# Substitutions in a nanobody against a rhodanese domain

The target is a rhodanese domain-containing protein from Thermodesulfobacteriota, possibly shown here as just one domain.

Target sequence: MLRIISSFVGLLISVLPGHAEDDVNIIDIVQTDRLLQDGAVFIDNRLEQKFFLGHIKGAVNLPFFVENDPGNKMTRENLFKAIGDKETVVFYCTGNQRAYHALKQAKQWGVSAEMYWYKNGFEEWKMLKKKIVD

Starting nanobody: EVQLVESGGGLVQTGGSLRLSCTASGSIIIFDAMGWYRQVPGTQYELVAGITLSGRTIYEDSVKGRFTISRDNAKNTLYLQMNSLKPEDTGMYYCAGVIESEEPQSWGQGTQVTVSS

This is the structural model for those sequences.
Amino acid sequence: MLRIISSFVGLLISVLPGHAEDDVNIIDIVQTDRLLQDGAVFIDNRLEQKFFLGHIKGAVNLPFFVENDPGNKMTRENLFKAIGDKETVVFYCTGNQRAYHALKQAKQWGVSAEMYWYKNGFEEWKMLKKKIVD
Amino acid sequence: EVQLVESGGGLVQTGGSLRLSCTASGSIIIFDAMGWYRQVPGTQYELVAGITLSGRTIYEDSVKGRFTISRDNAKNTLYLQMNSLKPEDTGMYYCAGVIESEEPQSWGQGTQVTVSS
């Protein structure tokens, strides 16, 4: 009588973190400041109250959460309206993964603009004393 | 964790006034900003009014001139004075506070405001 003890714990085959981020154009503060001066659209994915405390000049506040979250303001319609006919868009948040996920969603919606992630986000912008408006 | 509790909601006639209070279980000076959100069920949250620790305020256009946000740090309380109320102001009102370096923001449980025609 053969008892097959299946020790197959379902291994999550995770996508390698570097692979997911390799599909995204990551920029530093120098490149971000250059794109700002060049008139790129900036999407601030942070909460409204953080945007109110201070943000990058000209940024459009589209808080990003999952689609059914009542705090989510980045809809397809709102993003396409914010980008308009501009050729370049920069996503940023505090410095975590929120803006990365926002950018990936924009990619799935078929945004044609060149998309960049300012990964170190508003914490770095503020820490290095870049211009902030309120 | 600081807890926020709203009060002062209720039923009021069009043109009436209400004052909402939000009392914190600890010091509200830990928040870099506090604000009032409102929601009609099934819709997105709307930031109605906000106030920074320094006292700078912001208002949603539809309430500007009618609503006044204020804070009393000694009482650990945030206020929303709502005047000239309209049926469109009907909703659940939430007090919320943010610490700029932290996530998530702190929320209260809400207080219902109903404005009858």

The site centres on the target's helical residues Glu48, Gln49, Lys50, Phe52 and Leu53. Around them lie helical Arg98 and Lys126, a loop from Pro70 to Lys73, and loop residues Leu47, Asn96 and Asp134. Numbering runs sequentially along each chain, without an antibody scheme.

All structures and binding outcomes here are computer predictions, not measurements. Each design is compared with the template, the best design so far, which is initially the starting nanobody.

## Gly50Leu/Val98Leu

Q: What happens with leucine at both Gly50 in CDR2 and Val98 in CDR3?

A: Predicted affinity falls sharply. In the template, the binder's Gly50 grazes target Phe52 and its Val98 rests against target Gln49. The variant has no reliable pose, so its contacts cannot be read. Added bulk may crowd the helix, but neither substitution can be blamed individually.

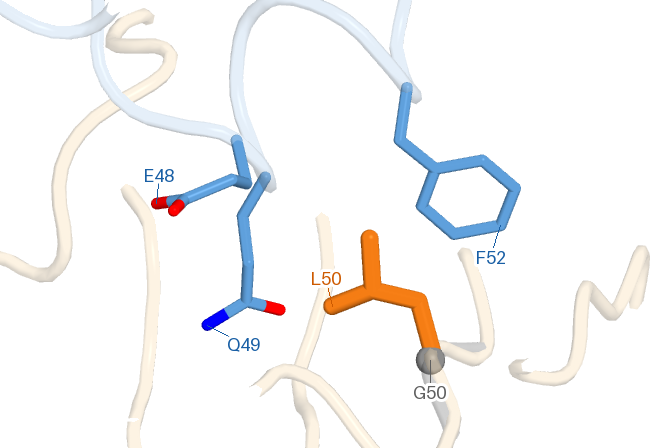
Gly50Leu overlaid on the template's pose near target Glu48, Gln49 and Phe52, with the old side chain gray, the new one orange and target residues blue. Each close-up shows one of several predicted models, with close polar atoms joined by dashes; some don't hold up in repeat predictions, and the text doesn't count them.

## Asp32Trp

Q: How does tryptophan fare in place of Asp32 in CDR1?

A: The design is far less likely to bind, by the model. Asp32 lies against target Leu53, and with tryptophan no convincing complex forms. A leucine neighbour might seem to invite an aromatic ring, but this one may be too large or may disturb the loop.

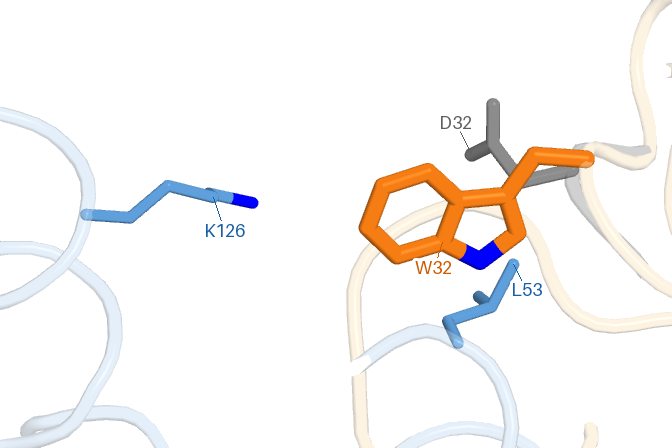
Asp32Trp overlaid on the template's pose, with target Leu53 and Lys126.

## Ala33Leu

Q: What does Ala33Leu, one position along CDR1, do?

A: Predicted affinity drops steeply. Ala33 also touches target Leu53, and the leucine variant cannot be placed with confidence. Both side chains are nonpolar, which suggests that size is the difficulty.

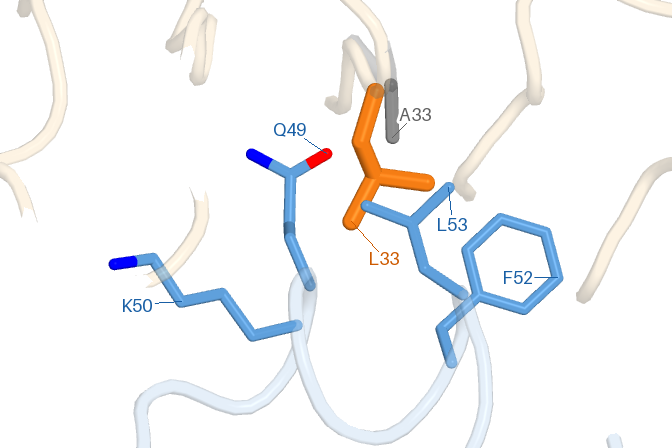
Ala33Leu overlaid on the template's pose, with target Gln49, Lys50, Phe52 and Leu53.

## Met34His

Q: Suppose Met34 in CDR1 becomes histidine?

A: Binding becomes much less likely, by the model, and the pose is uncertain. Met34 only brushes target Gln49, so contacts explain little. This side chain usually points into a nanobody's core, where a polar ring could unsettle the loop's support.

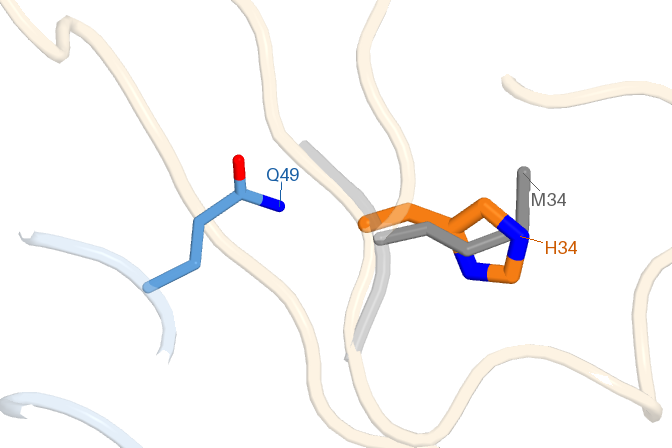
Met34His, shown with target Gln49.

## Glu100Asp

Q: What follows from Glu100Asp, which shortens an acidic side chain in CDR3?

A: There is a large fall in predicted affinity. Glu100 lies against target Leu53 and Lys126 and forms a salt bridge with that lysine, while the variant has no dependable pose. Aspartate keeps the charge but is one methylene shorter, so reach probably matters.

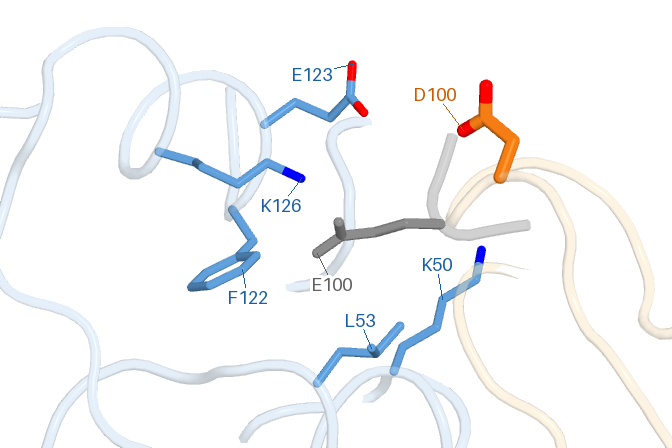
Glu100Asp overlaid on the template's pose, with target Lys50, Leu53, Phe122, Glu123 and Lys126.

## Thr52Ile

Q: And if Thr52 in CDR2 becomes isoleucine?

A: By the model, the nanobody is far less likely to bind. Its Thr52 sits against the target's Phe52, but with isoleucine it finds no settled position. Although a hydrocarbon generally suits an aromatic ring, the extra bulk or the missing hydroxyl may outweigh that.

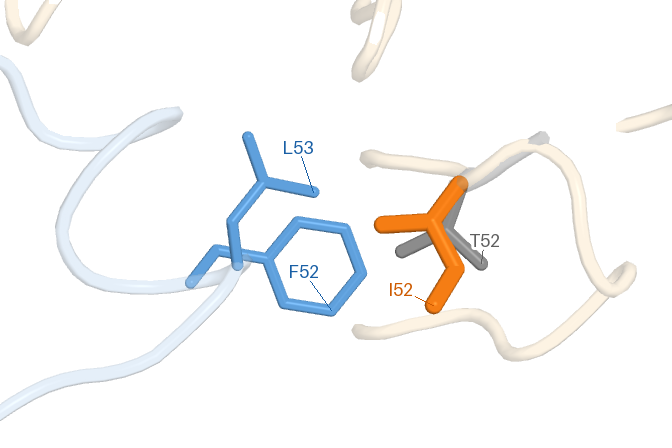
Thr52Ile overlaid on the template's pose, with target Phe52 and Leu53.

## Asp32Gly/Val98Ser

Q: What comes of smaller residues at Asp32 in CDR1 and Val98 in CDR3?

A: Predicted affinity falls a long way, leaving no trustworthy pose. Glycine removes the side chain that meets target Leu53, and serine offers target Gln49 less packing surface than valine. Either loss could be responsible.

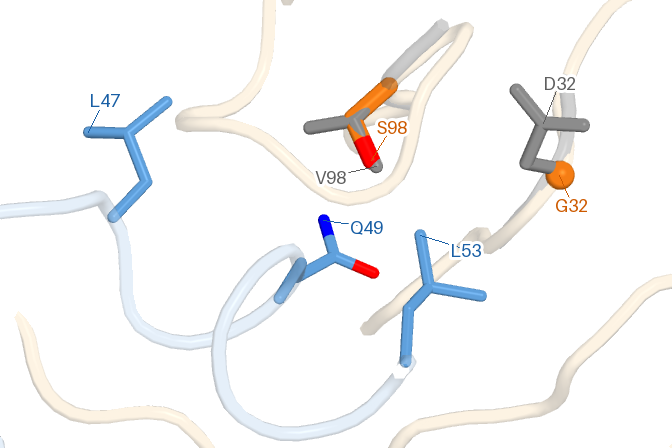
Asp32Gly/Val98Ser overlaid on the template's pose, with target Leu47, Gln49 and Leu53.

## Asp32Asn/Arg56Gly

Q: What is the effect of Asp32Asn in CDR1 together with Arg56Gly in CDR2?

A: This pair makes binding much less likely, by the model, with no clear pose. The template's Arg56 leans on target Phe52, hydrogen-bonds to its backbone and forms a salt bridge with target Asp134. Glycine can replace none of that side-chain chemistry. It is a plausible cause, though the charge removed beside target Leu53 by Asp32Asn may also count.

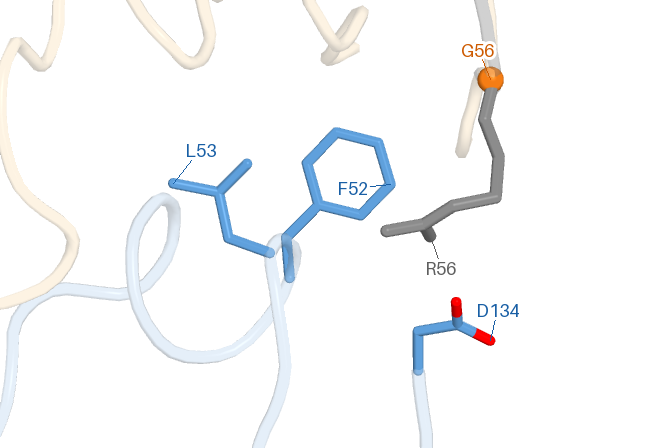
Asp32Asn/Arg56Gly overlaid on the template's pose, with target Phe52, Leu53 and Asp134.

## Thr57Tyr

Q: Where does tyrosine in place of Thr57 in CDR2 lead?

A: Predicted affinity falls heavily. Thr57 has only marginal contact with target Phe52, and the variant's placement is unresolved. So faint a contact does not explain the loss.

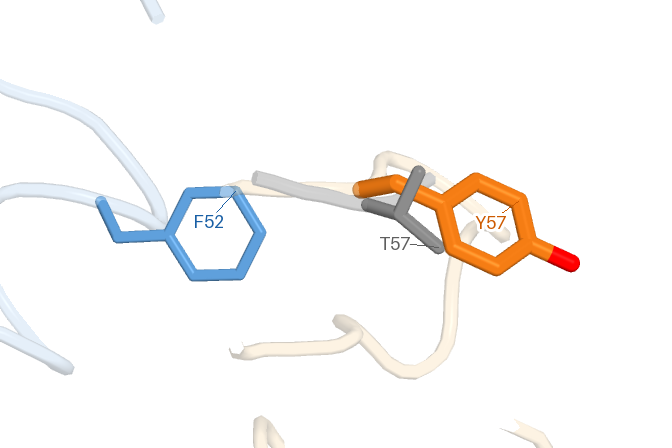
Thr57Tyr overlaid on the template's pose, with target Phe52.

## Met34Asn/Gly35Asn

Q: How about asparagine at both Met34 and Gly35 in CDR1?

A: The result is far less likely to bind, by the model, and yields no credible pose. Met34 hardly meets target Gln49, but the backbone of Gly35 hydrogen-bonds to it. A side chain at 35 could obstruct that approach, or a polar residue at 34 could disturb the core, as suggested for histidine.

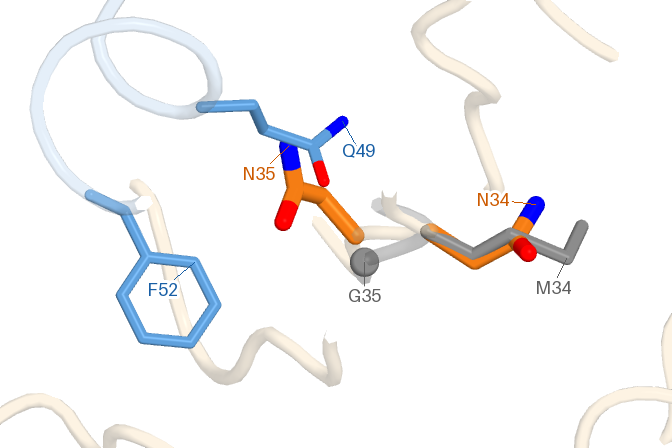
Met34Asn/Gly35Asn overlaid on the template's pose, with target Gln49 and Phe52.

## Asp32Met/Ser101Asn

Q: What happens when Asp32Met in CDR1 joins Ser101Asn in CDR3?

A: Predicted affinity declines sharply, and the pose is indeterminate. Asp32 touches target Leu53, whereas Ser101 has no consistent partner. Every design replacing Asp32 has lost ground, hinting that aspartate matters, but only tryptophan is tested alone.

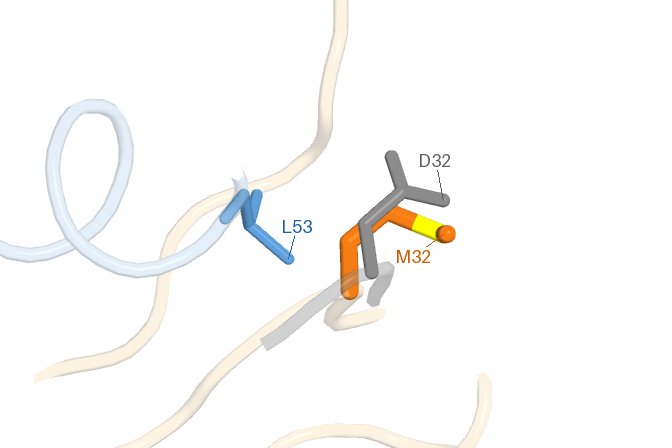
Asp32Met, shown with target Leu53.

## Ile58Lys

Q: What does lysine do in place of Ile58 in CDR2?

A: Predicted affinity rises, and this design becomes the template. Both isoleucine and lysine lie against target Phe52, so the contacts do not explain the gain. Lysine's hydrocarbon stem may preserve the packing while its charged tip suits an exposed edge.

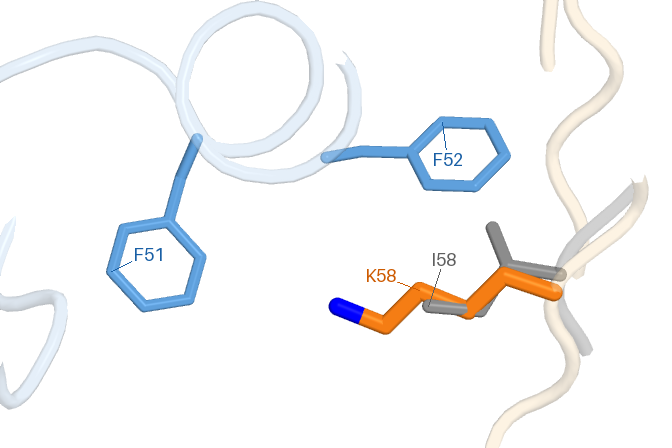
Ile58Lys, shown with target Phe51 and Phe52.

## Glu102Val/Pro104Gly

Q: With Lys58 in place, what does Glu102Val/Pro104Gly in CDR3 bring?

A: The design is more likely to bind, by the model, and both substitutions enter the template. Val102 keeps the backbone hydrogen bond that Glu102 makes to target Lys50. Pro104 has no lasting contact, while Gly104 lightly touches target Leu47 and Lys50.

Nearby, the binder's Val98 gains packing against that lysine, and its Ile99 gains a backbone hydrogen bond to it. Replacing a rigid proline may let the loop settle around target Lys50, but the two substitutions share the credit.

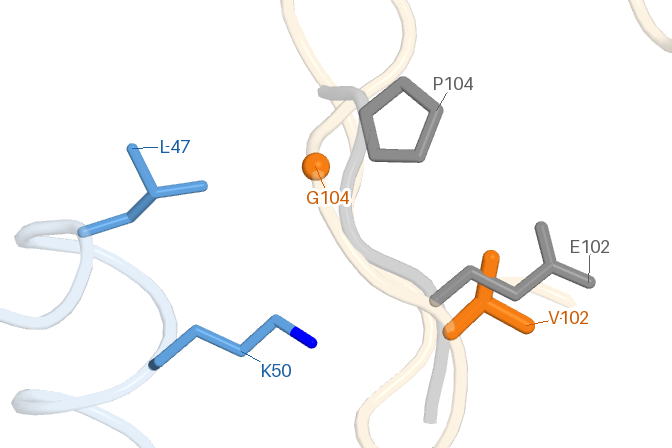
Glu102Val/Pro104Gly, shown with target Leu47 and Lys50.

## Thr52Ser

Q: What if Thr52 in CDR2 now becomes serine?

A: Predicted affinity is essentially unchanged, so the template keeps threonine. Serine still meets target Phe52, and the binder's Ala33 now touches that ring too. Set beside the isoleucine result on the earlier template, this suggests that a small, hydroxyl-bearing residue suits the position.

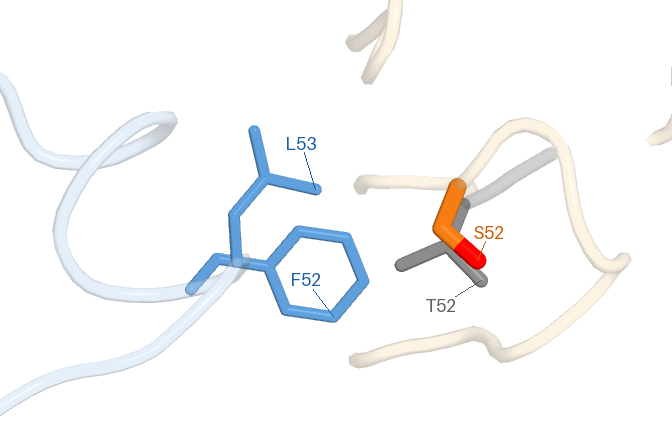
Thr52Ser, shown with target Phe52 and Leu53.

## Lys58Ile/Gly104Pro

Q: What follows from restoring Ile58 in CDR2 and Pro104 in CDR3 while keeping Val102?

A: Predicted affinity falls steeply, and the template stands. Lys58 rests on target Phe52 and Gly104 skims target Leu47 and Lys50, but the variant has no assured pose. It is the starting nanobody plus Glu102Val, so valine alone appears insufficient. The separate costs of the two reversions remain unknown.

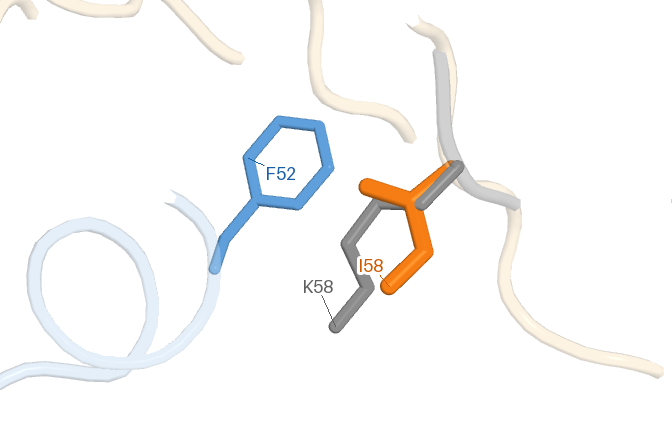
Lys58Ile overlaid on the template's pose, with target Phe52.

## The resulting nanobody

The best design carries Ile58Lys/Glu102Val/Pro104Gly. Its interface is modelled with confidence, and it is far more likely to bind than the starting nanobody, by the model.

Final sequence: EVQLVESGGGLVQTGGSLRLSCTASGSIIIFDAMGWYRQVPGTQYELVAGITLSGRTKYEDSVKGRFTISRDNAKNTLYLQMNSLKPEDTGMYYCAGVIESVEGQSWGQGTQVTVSS

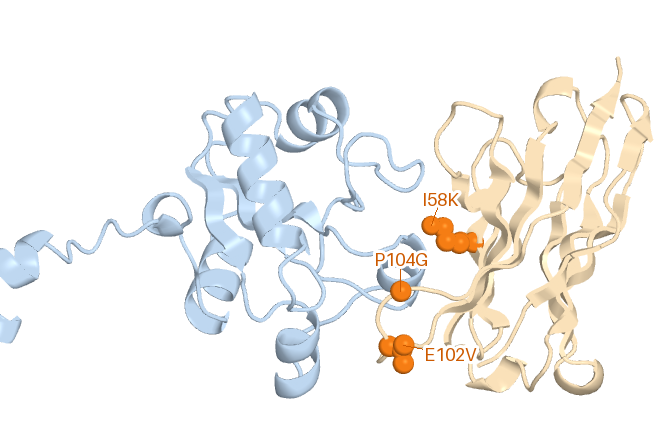
The final complex, with the target pale blue, the binder pale orange and side chains that differ from the start as orange spheres.

## What this target wants

The predictions favor a close fit around the target's helix. Target Gln49 takes hydrogen bonds from the binder's Gly35 and Ala96 backbones and from Gln105, with Val98 packed alongside. Target Lys50 bonds to the CDR3 backbone at 99, 100 and 102, in a loop favored with Val102 and Gly104 together. Target Phe52 suits threonine or serine at binder position 52, flanked by the long, basic Arg56 and Lys58. Target Leu53 is met by the compact Asp32 and Ala33.

Three salt bridges surround this centre: binder Arg56 to target Asp134, Glu100 to target Lys126, and Glu103 to target Arg98. The framework's Gln44 and Tyr45 hold the target's Pro70 to Lys73 loop, though they, like Glu103, are never varied.

The predictions argue against added bulk at binder positions 32, 33, 52 and 57, polar replacements for Met34, and shortening Glu100. On the weaker evidence of paired substitutions, they also favor keeping Gly35, Gly50, Arg56 and Val98.